# Changing a nanobody against a Halorussus DUF7344 protein

The target is a DUF7344 domain-containing protein from Halorussus: MQNTTHSHTPTEQSLDTIFELVRNPRRRYAISVLSDRESPLSVSELAAAVARRTEDPDLDRPPATPDEVAGSLHHVHLPKMADANVVAYDAETGEVSLARADAVAPFVEAADDFQ

The starting binder is a nanobody, numbered sequentially along its chain: QVQLQESGGGLVQAGGSLRLSCAASGRTSGIILMGWYRQAPGKERELVATIFHNGRTNYADSVRGRFTIARDNAKNTVYLQMNSLNPEDTAVYYCNAFQFNRDTGDFYKYWGQGTQVTVSS

Modelled complex:
């Protein structure tokens, strides 16, 4: 196995970038869904799964719909995650896959373990 | 509300060893990652090593094989064993922790105040 040096060794900026990405719940849930399922997923499949994970039955307001989640994924979150090379997002096909699973999964797993 | 206290820095001859410690105290529930960074004069701070709560480790290439990060299961304390030190390892070493707070649903980052490591030739 070739030892990985540059693409797999974290830097302070790389960890800070991942940290900021995972602070947003929709990005965390999106990464978790992509980790749990075979990629790629469509944006609409991803949005539906994320919307289910963000439901809170105790709240007095309606939860975000899959269409609202898909809009925020397409316009905001997927571009941010793609710029950081966390996902690969093909806007023409609407397909999303996880690109840096080994760098981000420990953050998401740790948050899930403590919830 | 996590406080990090480093110890173990000092002056050592090239080829020597030092062991740094970082104890986390306060509301330490939810610490997911602890690690060490270093900053030499005139350089940007750089990551040295990290360890996740599940034991997974990562190392900078410049220290791989020479430094070992480990944690004490009972104490939220991490150690950095530094062997085969050379003058390029001279820096202030900072402990860092990332925490997920279940009550707020957010991540928090904490830094220690740093400990000086000086490697003389």

All structures and binding outcomes here are computed predictions, not laboratory measurements.

## Design 1: F52W and F100V

The binder's Phe52, in CDR2, rests on target Pro106 and Phe107, while its Phe100, in CDR3, meets target Ala111 and Gln115. Together, these changes are predicted to weaken the interaction. No reliable pose emerges, so neither can be singled out, and the starting binder remains the parent.

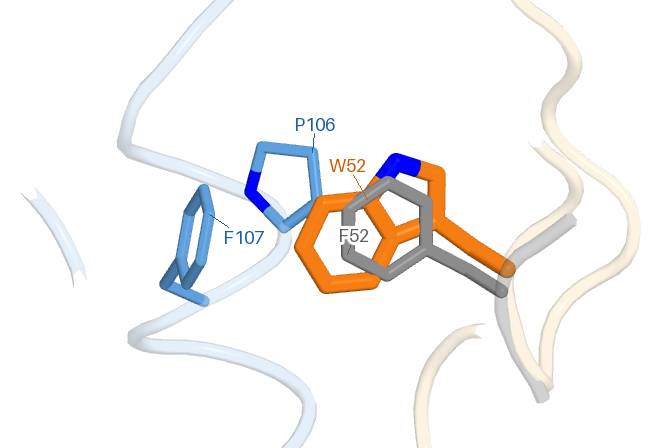
F52W beside target Pro106 and Phe107, with the old side chain gray, the new one orange and target residues blue. Throughout, dashed lines are the polar contacts of just the one model drawn; the description keeps to bonds found in a majority of the models.

## Design 2: F52N and F107Y

Phe52 is replaced along with the binder's CDR3 Phe107, which lies against target Phe19, Val22, Arg23, Arg28 and Ala111. The predicted affinity trails the parent's, and the pair is dropped. The pose is uncertain, but both changes add polar groups at largely nonpolar contacts, which may be costly.

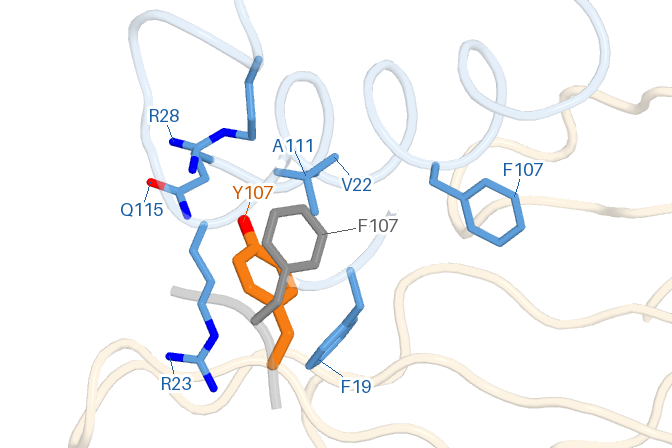
F107Y with target Phe19, Val22, Arg23, Arg28 and Ala111.

## Design 3: L33I

Leu33, in the binder's CDR1, touches target Phe107. Computed against the parent, L33I is positive for binding, and this design becomes the parent.

Ile33 keeps that contact, while binder Phe98 gains target Leu15 and binder Phe100 gains target Ala110, although some framework contacts go. Isoleucine branches closer to the backbone than leucine, which may let neighboring hydrophobic side chains settle better.

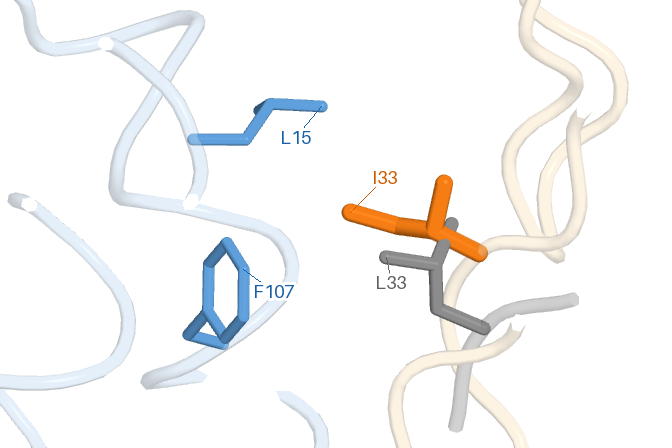
L33I with target Leu15 and Phe107.

## Design 4: K109Q

The binder's CDR3 Lys109 forms a salt bridge with target Asp16 and leans on target Phe19. The binder with K109Q is predicted to underperform the parent by a wide margin and is discarded. It has no dependable pose, but neutral glutamine cannot form a salt bridge, suggesting that the charge matters.

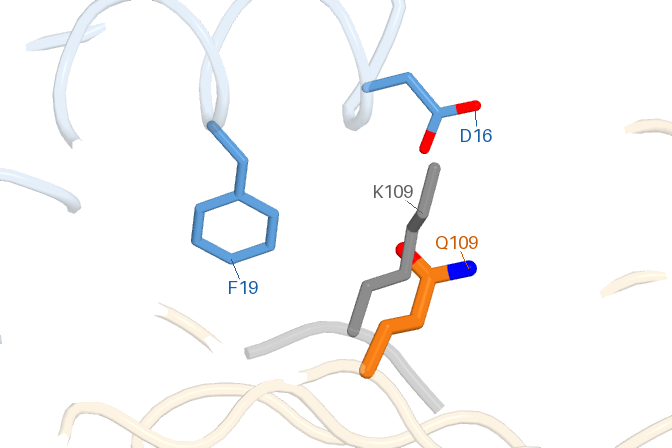
K109Q with target Asp16 and Phe19.

## Design 5: F100V and F107M

In this parent, binder Phe100 covers target Ala110, Ala111 and Phe114. Binder Phe107 spans target Phe19, Val22, Arg23, Arg28, Phe107 and Ala111. The two changes produce tighter predicted binding and are carried forward.

The pose shifts. Val100 meets target Ala111, Phe114 and Gln115, while Met107 lies on target Phe19, Val22 and Arg23, making a backbone-to-backbone hydrogen bond with Arg23. Trading two rigid rings for slimmer side chains may let CDR3 seat more closely, though this design cannot apportion the credit.

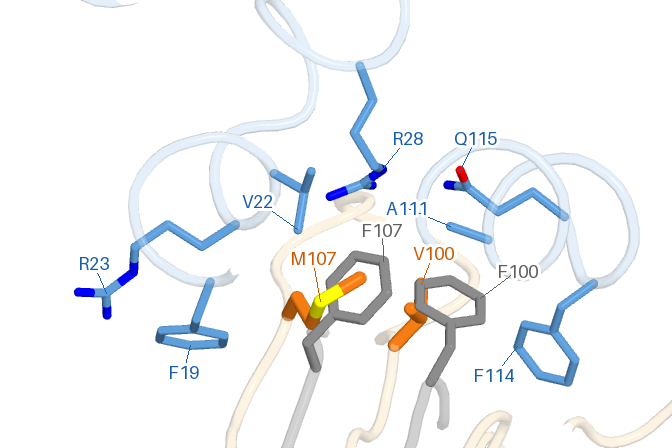
F107M and F100V with target Phe19, Val22, Arg23, Ala111, Phe114 and Gln115.

## Design 6: F98I and M107F

The binder's CDR3 Phe98 sits against target Leu15, Phe19 and Phe107, and its Met107 shares Phe19 while also contacting Val22 and Arg23. With both changed, predicted affinity worsens sharply, so the parent stays. No trustworthy pose is available, but reshaping both neighbors of target Phe19 could spoil the fit there.

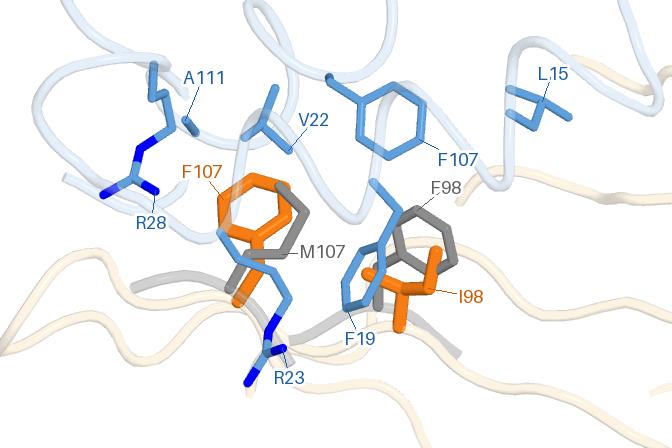
M107F and F98I with target Leu15, Phe19, Val22, Arg23 and Phe107.

## Design 7: V100L

Binder Val100 touches target Ala111, Phe114 and Gln115. V100L leaves the predicted interaction about where it was, and valine is retained. Leu100 reaches the same residues, so the site seems to accept an extra carbon without rewarding it.

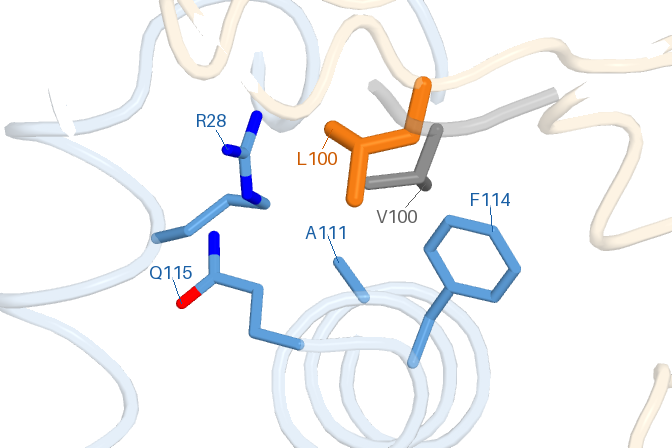
V100L with target Ala111, Phe114 and Gln115.

## Design 8: I32D and K109Y

The binder's CDR1 Ile32 lies across target Ala110, Ala111 and Phe114, and its Lys109 pairs with target Asp16. The expected affinity of this design falls below the parent's, and it is set aside.

In a shifted pose, Asp32 keeps only Phe114. Tyr109 touches target Phe19 and hydrogen-bonds to target Glu20, but the salt bridge is gone. Either that loss or placing a charge against a nonpolar patch could be responsible.

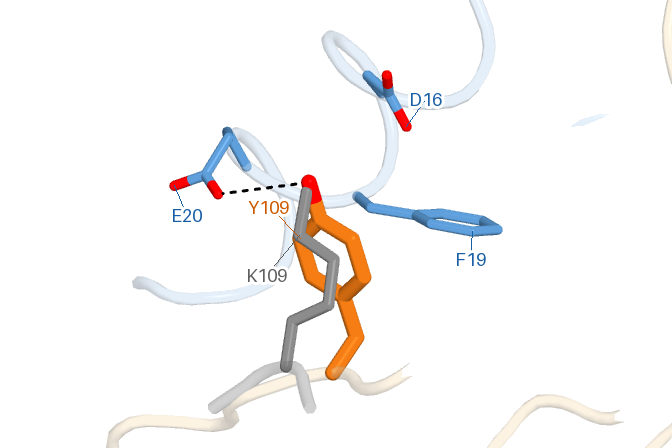
K109Y with target Asp16, Phe19 and Glu20.

## Design 9: F52W and R102I

Binder Phe52 now contacts target Pro106 and Ala110. The binder's CDR3 Arg102 rests on target Phe114 and hydrogen-bonds to its backbone. The computed outcome is strongly negative for binding, and neither change is kept. The pose is unresolved. Tryptophan may be too bulky, and isoleucine lacks arginine's hydrogen-bonding side chain, but the effects cannot be separated.

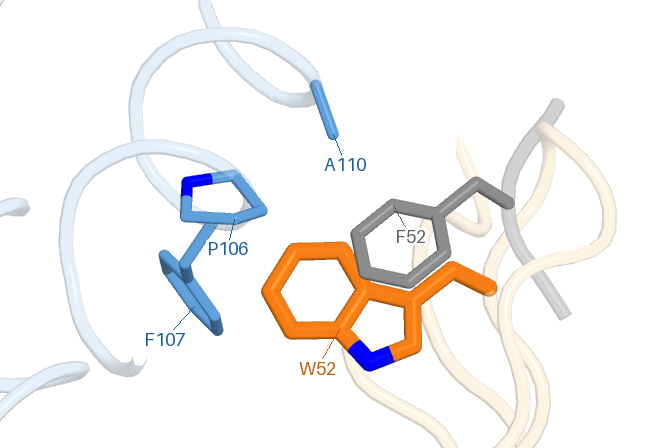
F52W with target Pro106, Phe107 and Ala110.

## Design 10: M107F

Binder Met107, which contacts target Phe19, Val22 and Arg23, returns to phenylalanine on its own. This binder is predicted to fall far short of the parent and is dropped, with no convincing pose. Phenylalanine was accommodated in the starting binder, so the preference probably depends on context: alongside Val100, flexible methionine appears to fit much better.

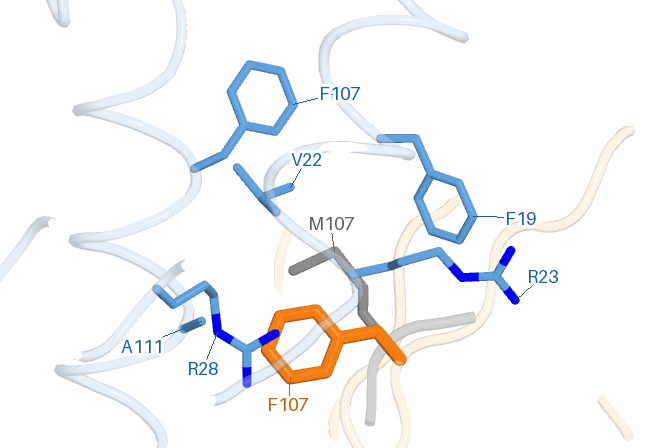
M107F overlaid on the parent's pose, with target Phe19, Val22, Arg23 and Arg28.

## Design 11: D103E

Asp103, in the binder's CDR3, has no steady partner on the target. D103E produces roughly equivalent predicted binding, so the parent stands. Glu103 finds no lasting contact either, and the extra length seems to offer nothing.

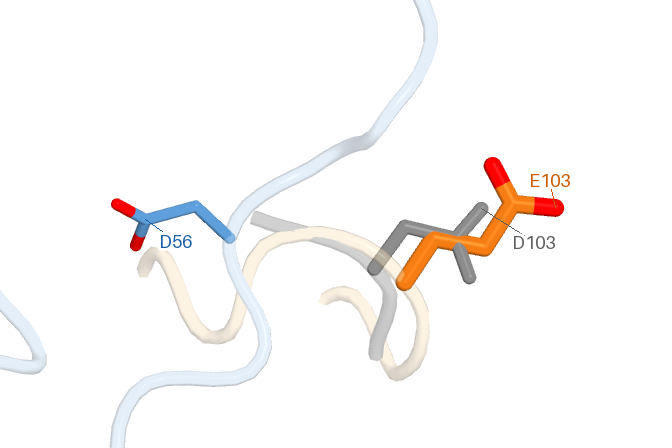
D103E with target Asp56.

## Design 12: D106E

The binder's CDR3 Asp106 only grazes target Arg23 and Pro25 in this parent. With D106E, predicted affinity improves, giving a new parent.

Glu106 forms a salt bridge with Arg23, probably because its extra methylene brings the charge within reach. In the framework, binder Glu44 also gains contact with target Thr11 and a hydrogen bond to the backbone of target Gln13, while binder Glu46 meets target Thr9.

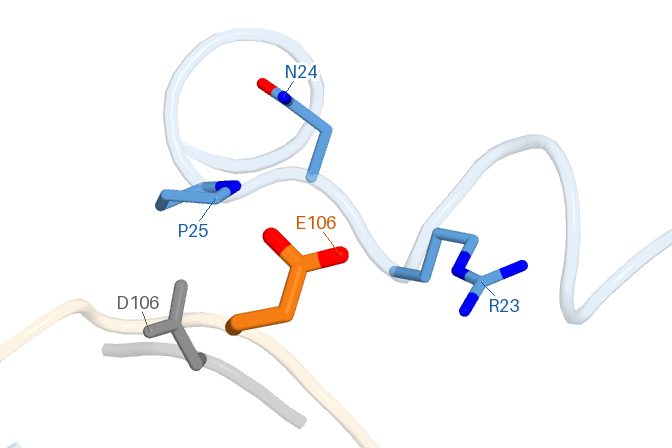
D106E with target Arg23, Asn24 and Pro25.

## Design 13: F98I and D103G

Binder Phe98 bridges target Leu15, Phe19 and Phe107, whereas binder Asp103 just brushes target Leu59 and Arg61. These changes weaken the modelled interaction and are not kept. Ile98 holds only Phe19, and Gly103 remains peripheral. Losing the ring's reach is the likelier cause, although glycine could also loosen the loop.

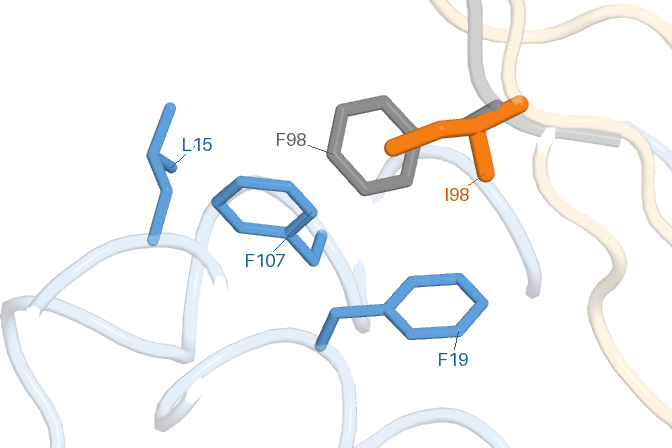
F98I with target Leu15, Phe19 and Phe107.

## Design 14: I33L and V100Y

Binder Ile33 touches target Phe107 and Ala110, and binder Val100 meets target Ala111, Phe114 and Gln115. The predicted affinity lies far below that of the parent, which stays.

Leu33 loses Ala110. Tyr100 adds contact with target Arg28 and a hydrogen bond to Gln115, yet binder Glu44 lets go of the target. New local contacts evidently need not mean a better overall fit.

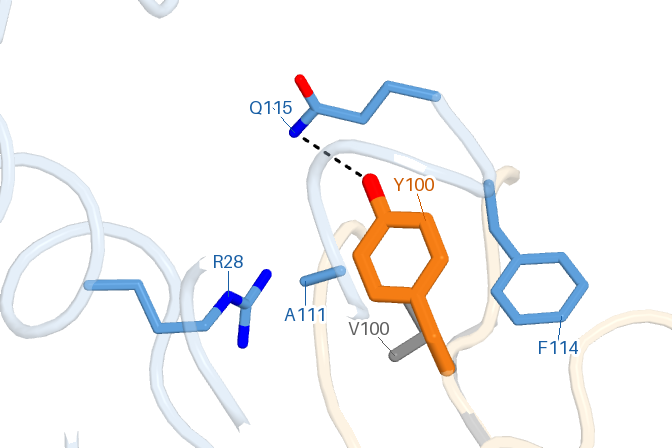
V100Y with target Arg28, Ala111, Phe114 and Gln115.

## Design 15: D103G and M107L

Binder Asp103 sits at the edge of the interface, while binder Met107 now reaches target Arg28 as well as Phe19, Val22 and Arg23. Computed against the parent, the pair is negative for binding and is discarded. Gly103 still makes little contact. Leu107 keeps the backbone hydrogen bond but misses Arg28, a possible source of the decline.

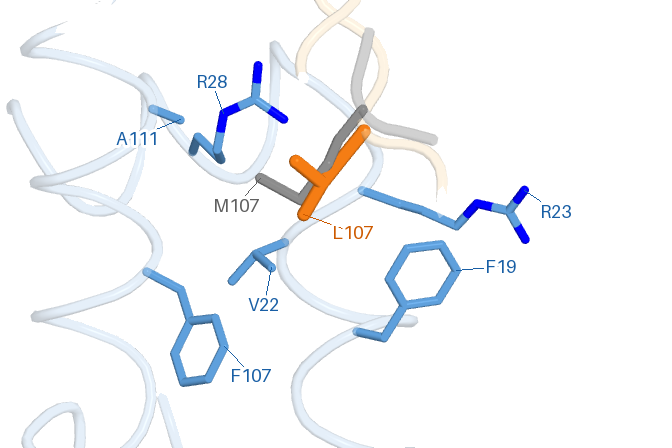
M107L with target Phe19, Val22, Arg23 and Arg28.

## Design 16: G30N

Gly30, in the binder's CDR1, scarcely reaches target Phe114. The binder with G30N is expected to underperform the parent, so glycine stays.

Asn30 settles against Phe114 and binder His53 gains a hydrogen bond to target Asp113, but the framework contacts of Glu44 and Glu46 disappear. The contacts do not clearly explain the net loss.

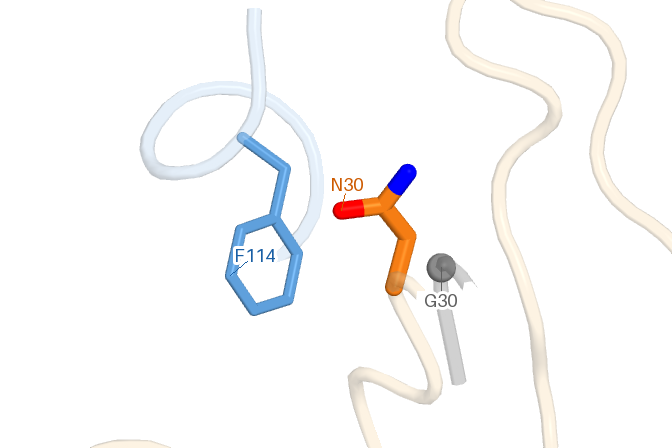
G30N with target Phe114.

## Design 17: M107L

Binder Met107, lying along target Phe19, Val22, Arg23 and Arg28, becomes leucine with Asp103 left in place. This produces looser predicted binding, and methionine is retained. Arg28 is again out of reach, and binder Ile33 loses target Ala110. Methionine's longer, unbranched chain probably follows this surface better.

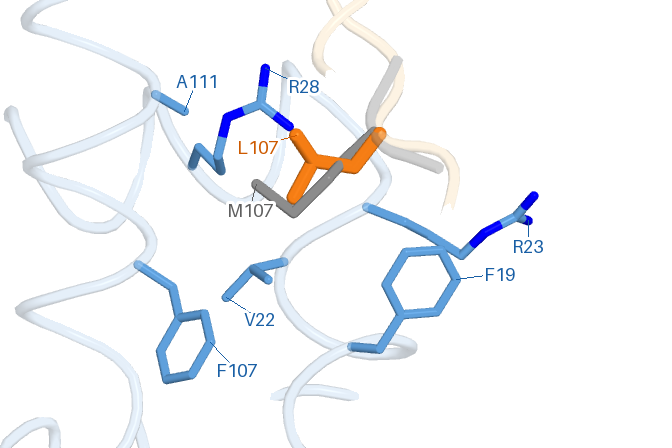
M107L with target Phe19, Val22, Arg23 and Arg28.

## Design 18: V100Y

Binder Val100, against target Ala111, Phe114 and Gln115, becomes tyrosine with Ile33 left in place. Predicted affinity worsens greatly, and the parent is kept. No credible pose results. Since leucine was tolerated, as was phenylalanine before the pose shifted, the hydroxyl or a ring's bulk in the present arrangement may be the problem.

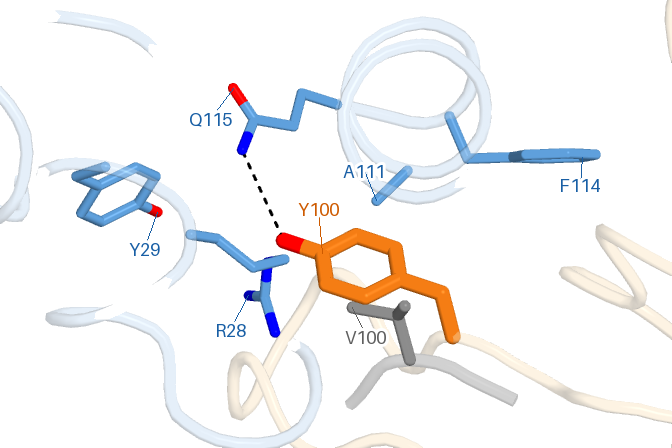
V100Y with target Arg28, Ala111, Phe114 and Gln115.

## Design 19: Y108W

Tyr108, in the binder's CDR3, makes only glancing contact with target Phe19. Y108W is predicted to weaken the interaction and is not adopted. Trp108 touches Phe19 just as lightly, while binder Glu44 loses its contacts and binder Arg45 loses a backbone hydrogen bond to target Glu12. Nothing local explains the result.

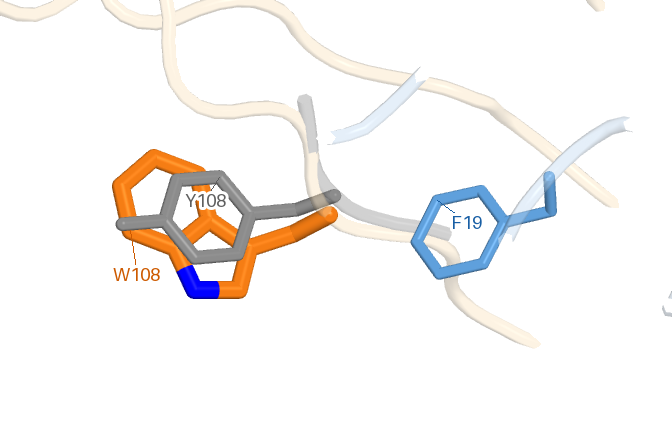
Y108W with target Phe19.

## What this target wants from a binder

The best design carries L33I, F100V, D106E and F107M. It is predicted to bind far better than the starting nanobody, with a confidently modelled interface.

Its sequence is: QVQLQESGGGLVQAGGSLRLSCAASGRTSGIIIMGWYRQAPGKERELVATIFHNGRTNYADSVRGRFTIARDNAKNTVYLQMNSLNPEDTAVYYCNAFQVNRDTGEMYKYWGQGTQVTVSS

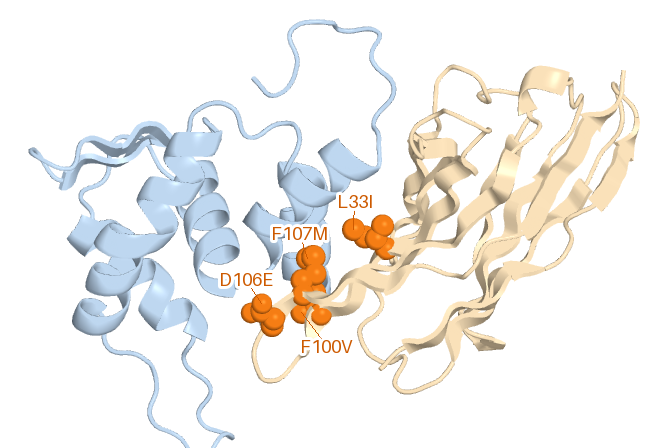
The final complex, with the target pale blue, the binder pale orange and side chains that differ from the start as orange spheres.

The predictions favor well-fitted hydrophobic side chains against two helical stretches of the target. Around target Leu15, Phe19 and Val22, they favor aromatic Phe98, which also reaches target Phe107, and flexible Met107, which extends to target Arg28. Along the stretch from target Pro106 to Phe114, they favor Ile33 and valine or leucine at binder position 100. The binder's Ile32, Phe52 and Arg102 also cover this stretch and seem worth keeping, though they were changed only in pairs.

Beside these patches, the predictions favor complementary charges with enough reach: binder Lys109 for target Asp16, and binder Glu106 for target Arg23. Framework residues 44 to 47 add contacts along target Thr9 to Gln13.

In the final arrangement, the predictions argue against tyrosine at binder position 100, phenylalanine or leucine at 107, and removing the charge at 109. Enlarging the marginal binder residues at 30, 103 and 108 brings no predicted benefit.